# Substitutions in a nanobody designed against a DUF3224 protein

Target, a DUF3224 domain-containing protein from Acidobacteriota: MNGTYQYNFTGKFKGTSNEIKILALGKGKIKLAFDLTYPYIDATGGLTANVGTLEGIADISGDIATYSSNEFGDCKITITFVKPGTIEATQYGGSACGFGHNVSANGTYKKVTGVKPKI

Starting nanobody: QVQLVESGGGLVQAGGSLRLSCAASGFTVSEKTMYWYRQAPGKEREWVAAISSRYNFTEYADSVKGRFTISRDNAKNTVYLQMNSLKPEDTAVYYCYVNKDRFYWGQGTQVTVSA

The predicted pose of the binder on its target:
Amino acid sequence: MNGTYQYNFTGKFKGTSNEIKILALGKGKIKLAFDLTYPYIDATGGLTANVGTLEGIADISGDIATYSSNEFGDCKITITFVKPGTIEATQYGGSACGFGHNVSANGTYKKVTGVKPKI
Amino acid sequence: QVQLVESGGGLVQAGGSLRLSCAASGFTVSEKTMYWYRQAPGKEREWVAAISSRYNFTEYADSVKGRFTISRDNAKNTVYLQMNSLKPEDTAVYYCYVNKDRFYWGQGTQVTVSA
Repeated sequence: MNGTYQYNFTGKFKGTSNEIKILALGKGKIKLAFDLTYPYIDATGGLTANVGTLEGIADISGDIATYSSNEFGDCKITITFVKPGTIEATQYGGSACGFGHNVSANGTYKKVTGVKPKI
Repeated sequence: QVQLVESGGGLVQAGGSLRLSCAASGFTVSEKTMYWYRQAPGKEREWVAAISSRYNFTEYADSVKGRFTISRDNAKNTVYLQMNSLKPEDTAVYYCYVNKDRFYWGQGTQVTVSA
């Protein structure tokens, strides 16, 4: 489960990604780092994005890890380990996670490296 | 340990400019998305600007777009907020913020814009 997982945007957004770093801590805990974007083409035709980052400790039981916080309201993000090298992230609470406009952790992420991340 | 120290606030007339600095220690600013927030008296703290870690994307609240510019100097481990065309509505304490292993806020710097 340790590693860096990416959701890669396609088409005109190719080359940007959402990224989740996962570090197993043992004893039912994992450390998570989210680096998220919502890419768009601005009025000048340039590529830009709204952004959001978050890191913290999640509780894991079976195949599901749960992160929660109250800093910006009720924020909850679940990580499901659906198969080797693939996770599904689901965000609850919308803007309550402190991310920029339209930025979401939601999606299927593929492992791009198993090297233990620095978080 | 993580510390964020804001500076550069002050009193300025409407239409003027200020540059805020956020000196960071305990982490590298280029590795995290960095944020500016502000809080006016009697109001909730509101987001102002962000600069991404991986792509240098910048994002701004609608109320400041075109007037404020966020940037960073990795050699000085410092984030800046250039504030132009200031309005009385921009009067607030300005905070630098990062989420690393927990939520870190600076102590803030006061910006006061007089009519």

The site lay on the target's strands, chiefly S17–E19, D35–Y40 and L47–I57, and on loops including E71–F72 and G98–H101. Nothing was measured in the lab: structures and outcomes alike were computed. Nanobody numbering is sequential, and each mutant was compared with its parent, the best design up to then.

## 1. Y55A

After Y55A, predicted affinity was lower. The substitution removed an aromatic ring from CDR2, but neither the starting design nor the mutant docked convincingly, so no contact could explain the drop. The start remained the parent.

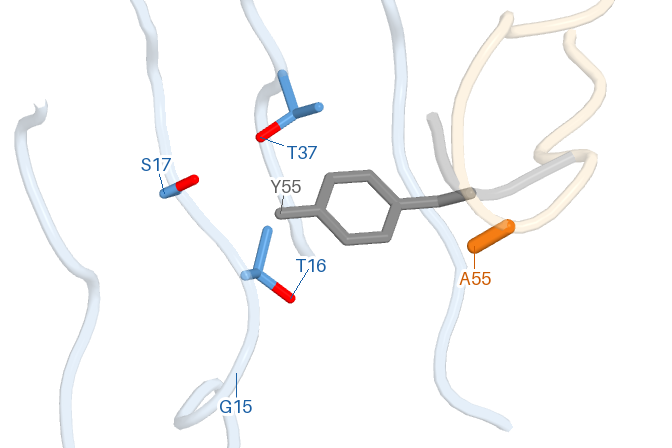
Y55A near target G15, T16, S17 and T37, with the old side chain gray, the new one orange and target residues blue. Each close-up shows one of several predicted models, with close polar atoms joined by dashes; the text follows the consensus of the predictions, so the two can differ.

## 2. E59G+F103P

E59G+F103P greatly improved predicted binding, and the mutant became the parent. A defined pose emerged: G59 in CDR2 formed a backbone-to-backbone hydrogen bond with target A49, and P103 in CDR3 rested against target E71. Losing the glutamate may have let the two main chains approach, although neither substitution was tested alone.

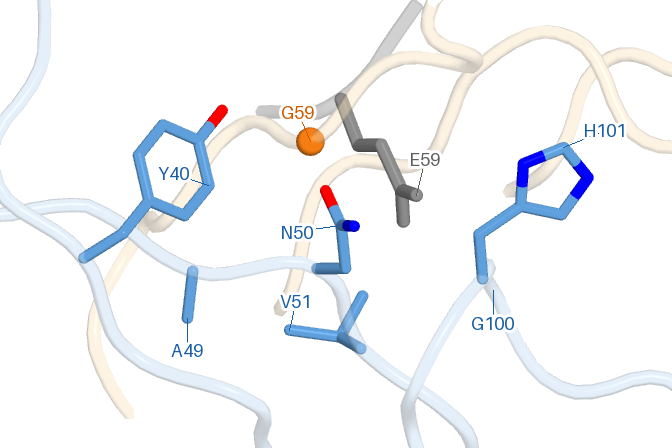
E59G beside target Y40, A49, N50 and V51.

## 3. D101R+P103F

For D101R+P103F, predicted affinity rose sharply, and both substitutions were kept. In CDR3, D101 had only grazed target E55. R101 hydrogen-bonded to it through its backbone and lay against target I57 and K31, despite the lysine's like charge. The restored F103 covered target L54, S69, E71 and F72, where proline had reached only E71, and binder N99 gained a hydrogen bond to the E55 backbone. Removing an acid near a glutamate and burying a ring could both have helped.

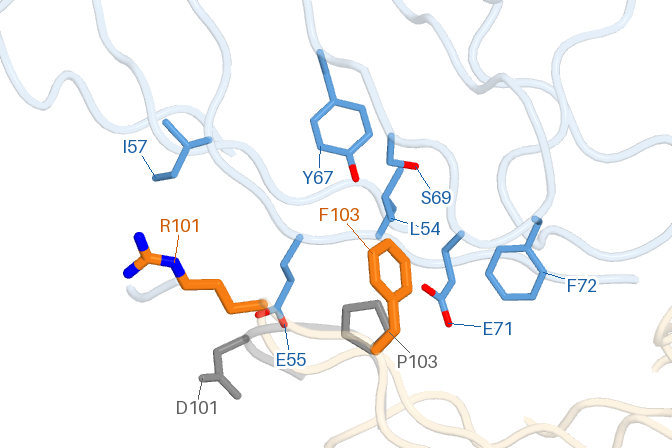
D101R and P103F with target L54, E55, I57, S69, E71 and F72.

## 4. T58Y+Y97I

T58Y+Y97I brought a predicted loss of binding and was dropped. Position 58 in CDR2 kept its backbone hydrogen bond to target T48, and position 97 in CDR3 still packed against target F72. Binder Y35 even gained a contact with target G52, so the contacts did not explain the result.

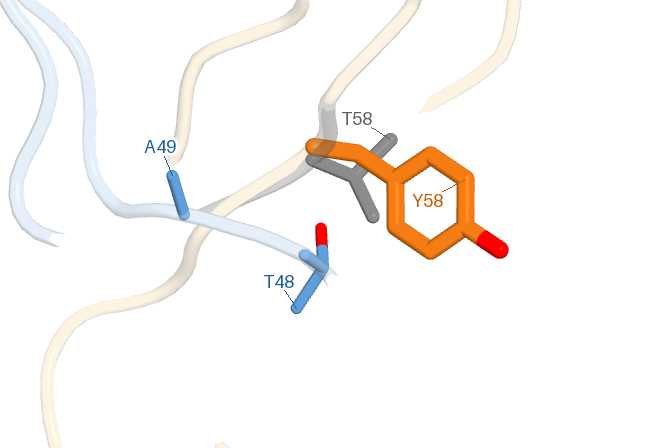
T58Y beside target T48 and A49.

## 5. F57H+R101Q

With F57H+R101Q in the parent, modelled binding declined steeply. F57 in CDR2 had spread across target T16, T37, L47, T48, A49 and V51; the smaller, more polar histidine reached only T48 and A49. Q101 kept the backbone bond to target E55 and added a hydrogen bond to the target's I119 backbone, but left K31 and I57. Binder Y55 and G59 also lost their bonds to target G15 and A49. I suspect poorer packing loosened CDR2, though the glutamine may have contributed.

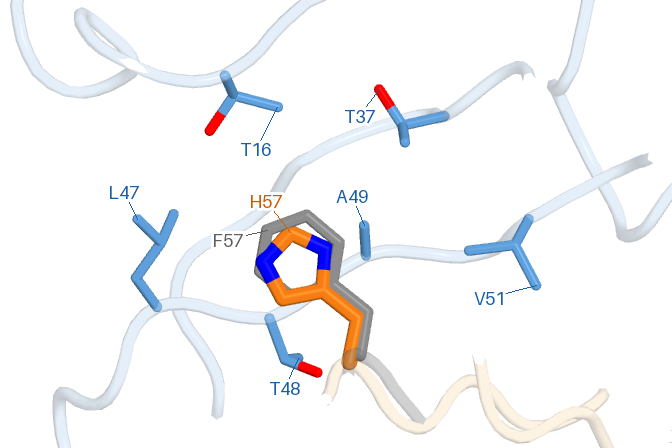
F57H among target T16, T37, L47, T48, A49 and V51.

## 6. Y55F+R101K

All told, Y55F+R101K was predicted to bind no differently, and the parent stood. Y55 had hydrogen-bonded to target G15 and S17 and packed against T16 and T37; phenylalanine kept only the T16 contact. K101 retained the positive charge and the backbone bond to target E55, without arginine's packing. Apparently those lost contacts mattered little.

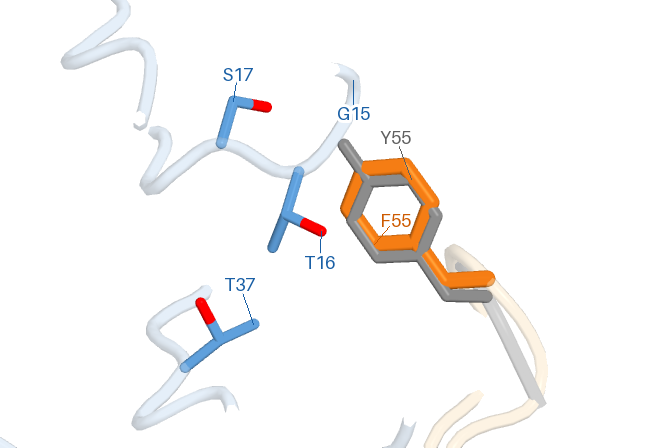
Y55F near target G15, T16, S17 and T37.

## 7. N99Q

After N99Q, predicted affinity was higher, and this mutant became the parent. Like asparagine, the glutamine in CDR3 packed against target L54 and hydrogen-bonded to the E55 backbone. Elsewhere, binder T33 gained a hydrogen bond to target T53, while R101 lost its bond to target E55 and F103 left target L54. The extra methylene may have let the amide reach its partner with the loops better seated.

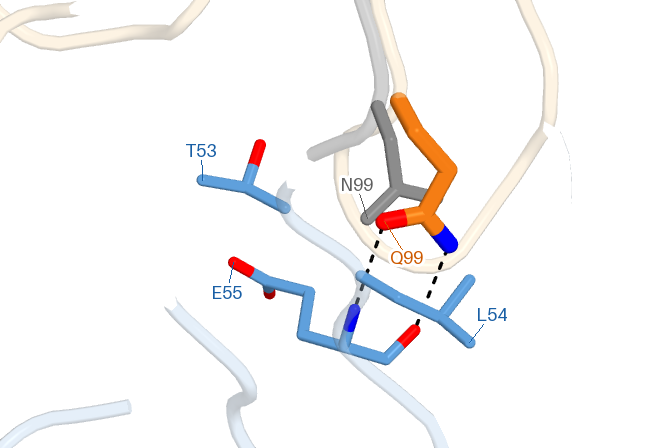
N99Q beside target T53, L54 and E55.

## 8. Y55H+K100R

Y55H+K100R did not move predicted binding, and neither substitution was kept. Histidine retained just one of the tyrosine's interactions, a hydrogen bond to the target's S17 backbone. R100 in CDR3, like the lysine before it, hardly met target E55, so that exchange probably had little to affect.

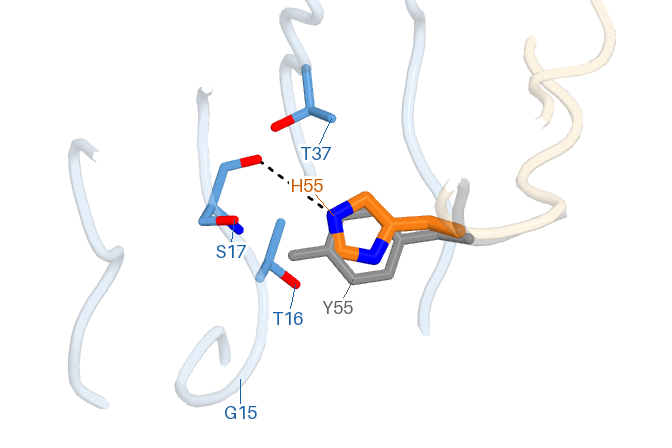
Y55H near target G15, T16, S17 and T37.

## 9. K100I

For K100I, predicted affinity stayed level with the parent, which was retained. Lysine and isoleucine both merely brushed target E55. The positive charge therefore seemed dispensable, despite the nearby acid.

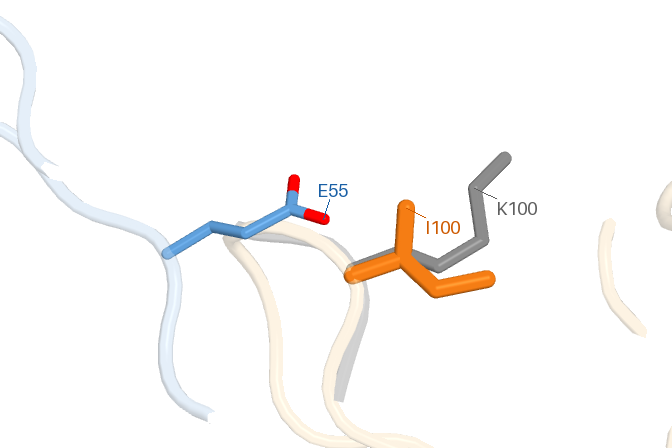
K100I beside target E55.

## 10. Y55L

Y55L made no real difference to modelled binding and was not kept. Leucine packed against target T16, giving up the T37 contact and all the tyrosine's hydrogen bonds, while binder Y35 picked up target G52. Neither an aromatic ring nor a hydroxyl appeared necessary here.

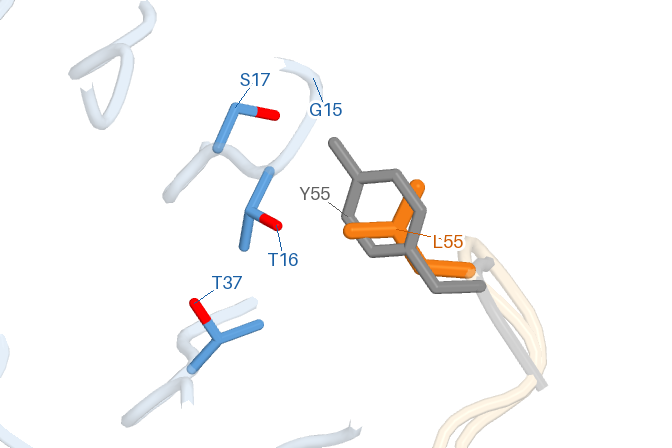
Y55L near target G15, T16, S17 and T37.

## 11. T33N

When T33N was introduced, predicted binding declined sharply. Asparagine at this CDR1 position still packed against and hydrogen-bonded to target T53. Binder Y35 gained a bond to T53, and R54 a salt bridge to target E19. However, binder Y55, F57 and F103 lost contacts with target G15, V51 and S69, respectively. Replacing the compact, branched threonine perhaps shifted the whole binding face, at a cost the new polar contacts did not repay.

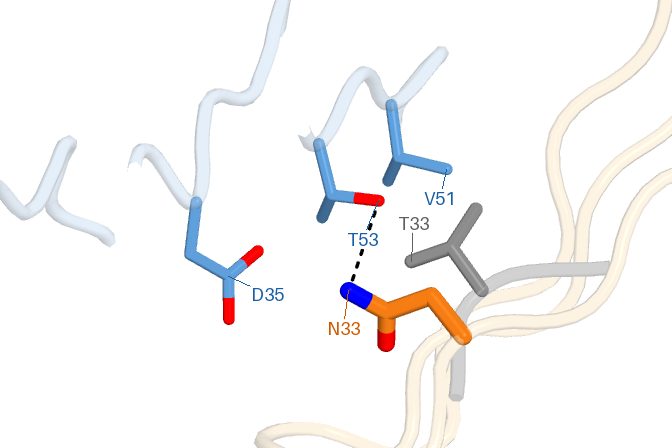
T33N with target D35, V51 and T53.

## 12. Y35L+R101F

Overall, Y35L+R101F was predicted to bind much more weakly. Y35 in CDR1 had hydrogen-bonded to the backbone of target T53; leucine, with no polar group, only skimmed target G98. Binder T33 lost its bond to T53 too. F101 traded target I57 for packing against K31, E55, G56 and I119. Losing both bonds to T53 was a plausible cause, but the two substitutions were not separated.

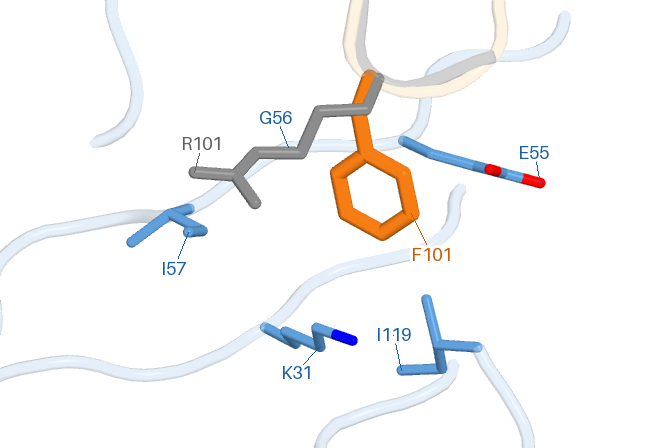
R101F among target K31, E55, G56, I57 and I119.

## 13. G59I+K100V

After G59I+K100V, predicted affinity was far lower, and the model no longer settled on a pose. Since position 100 had tolerated the similar isoleucine, suspicion fell on G59I. A branched side chain could have obstructed the close backbone pairing with target A49.

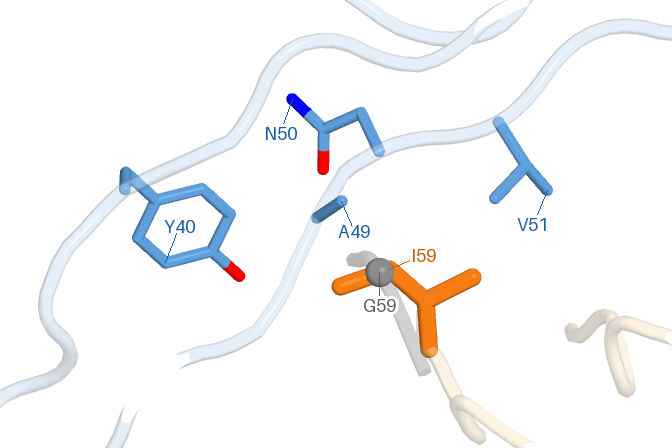
G59I beside target Y40, A49, N50 and V51.

## 14. Y97I+F103L

Y97I+F103L severely impaired predicted binding and left no reliable pose. In the parent, both CDR3 rings had packed against target F72, with F103 also covering S69 and E71. Two smaller aliphatic side chains probably could not fill that space. Y97I had kept a pose in mutant 4, but with F103 still present.

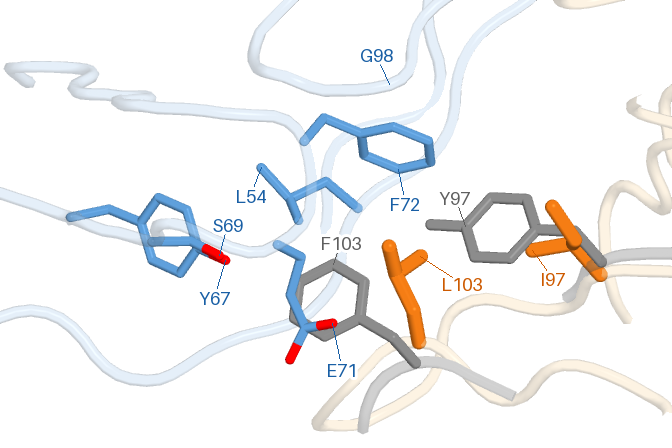
Y97I and F103L with target L54, S69, E71 and F72.

## 15. Q99F

For Q99F, predicted affinity fell a long way. Phenylalanine packed against target L54 and E55 but could not replace the amide's hydrogen bond to the E55 backbone. Binder F103 exchanged target S69 for L54, and Y35 gained a bond to target T53. Asparagine and glutamine had both satisfied that backbone, suggesting that a polar tip mattered more than bulk.

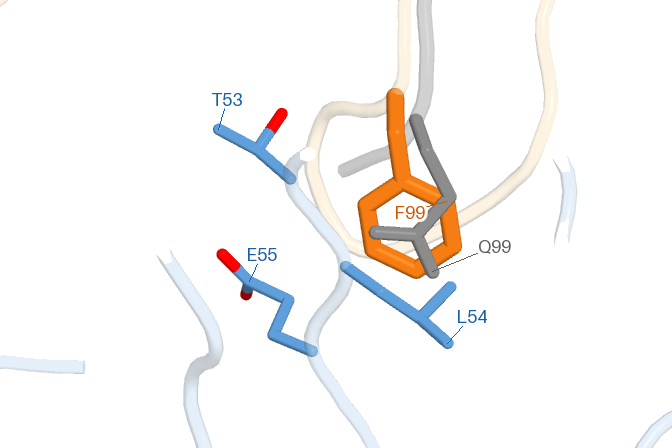
Q99F beside target T53, L54 and E55.

## 16. F57S+G59L

F57S+G59L produced a large predicted loss, with no dependable pose. Serine removed the ring that had covered the surface around target L47–V51, and leucine added bulk where the backbone had paired with target A49. Either could have undone the CDR2 contact.

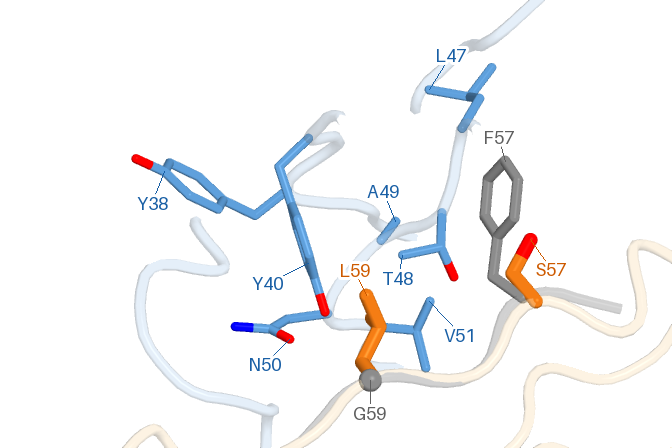
F57S and G59L, laid onto the parent's pose, with target Y40, L47, T48, A49, N50 and V51.

## 17. T58G

With T58G, predicted binding held steady, and the parent was kept. The hydrogen bond to target T48 survived, as it used the binder's main chain. Binder T33 lost its bond to target T53, and F57 left target T16 and T37, so those contacts seemed expendable in this setting.

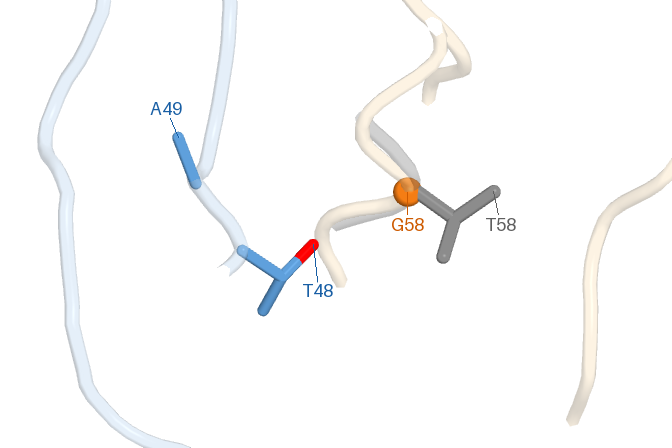
T58G beside target T48 and A49.

## 18. Y55F+N56G

On balance, Y55F+N56G was predicted to bind much like the parent and was not adopted. F55 packed against target T16 and T37 without the tyrosine's hydrogen bonds. Neither asparagine nor glycine at position 56 in CDR2 made a lasting contact with the target.

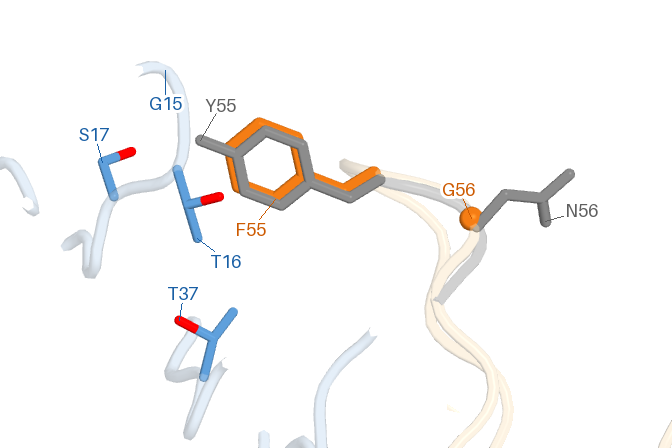
Y55F and N56G near target G15, T16, S17 and T37.

## The best design and what the target wants

The best design was mutant 7, which differed from the start by E59G+N99Q+D101R and was predicted to bind far better, with a well-defined interface: QVQLVESGGGLVQAGGSLRLSCAASGFTVSEKTMYWYRQAPGKEREWVAAISSRYNFTGYADSVKGRFTISRDNAKNTVYLQMNSLKPEDTAVYYCYVQKRRFYWGQGTQVTVSA

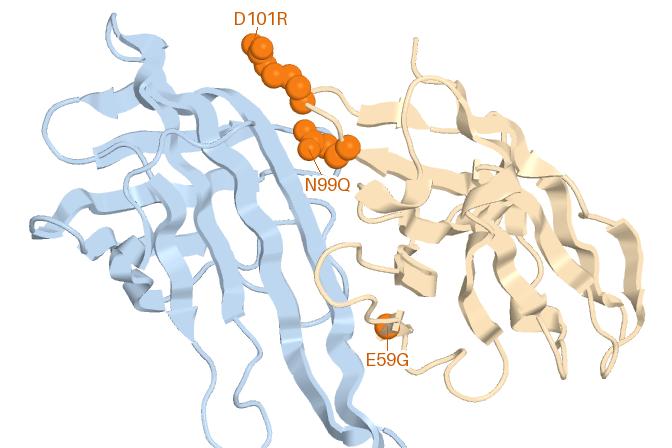
The final complex, with the target pale blue, the binder pale orange and the side chains that differ from the start as orange spheres.

The predictions favored a binder that followed the target's T48–E55 stretch closely. In CDR2, that meant glycine at 59, pairing with target A49, and a large hydrophobic ring at 57. In CDR1, they favored threonine at 33 and probably tyrosine at 35, both facing target T53. In CDR3, they favored an amide at 99, preferably glutamine, for the target's E55 backbone, and aromatics at 97 and 103 against target F72. Arginine or lysine suited 101. The preferences at 35, 57, 59, 97, 101 and 103 rested on paired substitutions and were less certain.

Binder K32 and R54 formed salt bridges with target E55 and D35, and framework Y37, R45, W47 and W105 met the target's loops, but none was varied. Positions 56 and 100 were permissive, 58 accepted glycine, and 55 accepted phenylalanine, histidine or leucine, although alanine fared worse in the starting design.

The models argued against adding a side chain at 59, shrinking the aromatics at 57, 97 and 103, placing asparagine at 33, or trading the hydrogen bonds at 35 and 99 for hydrophobic side chains.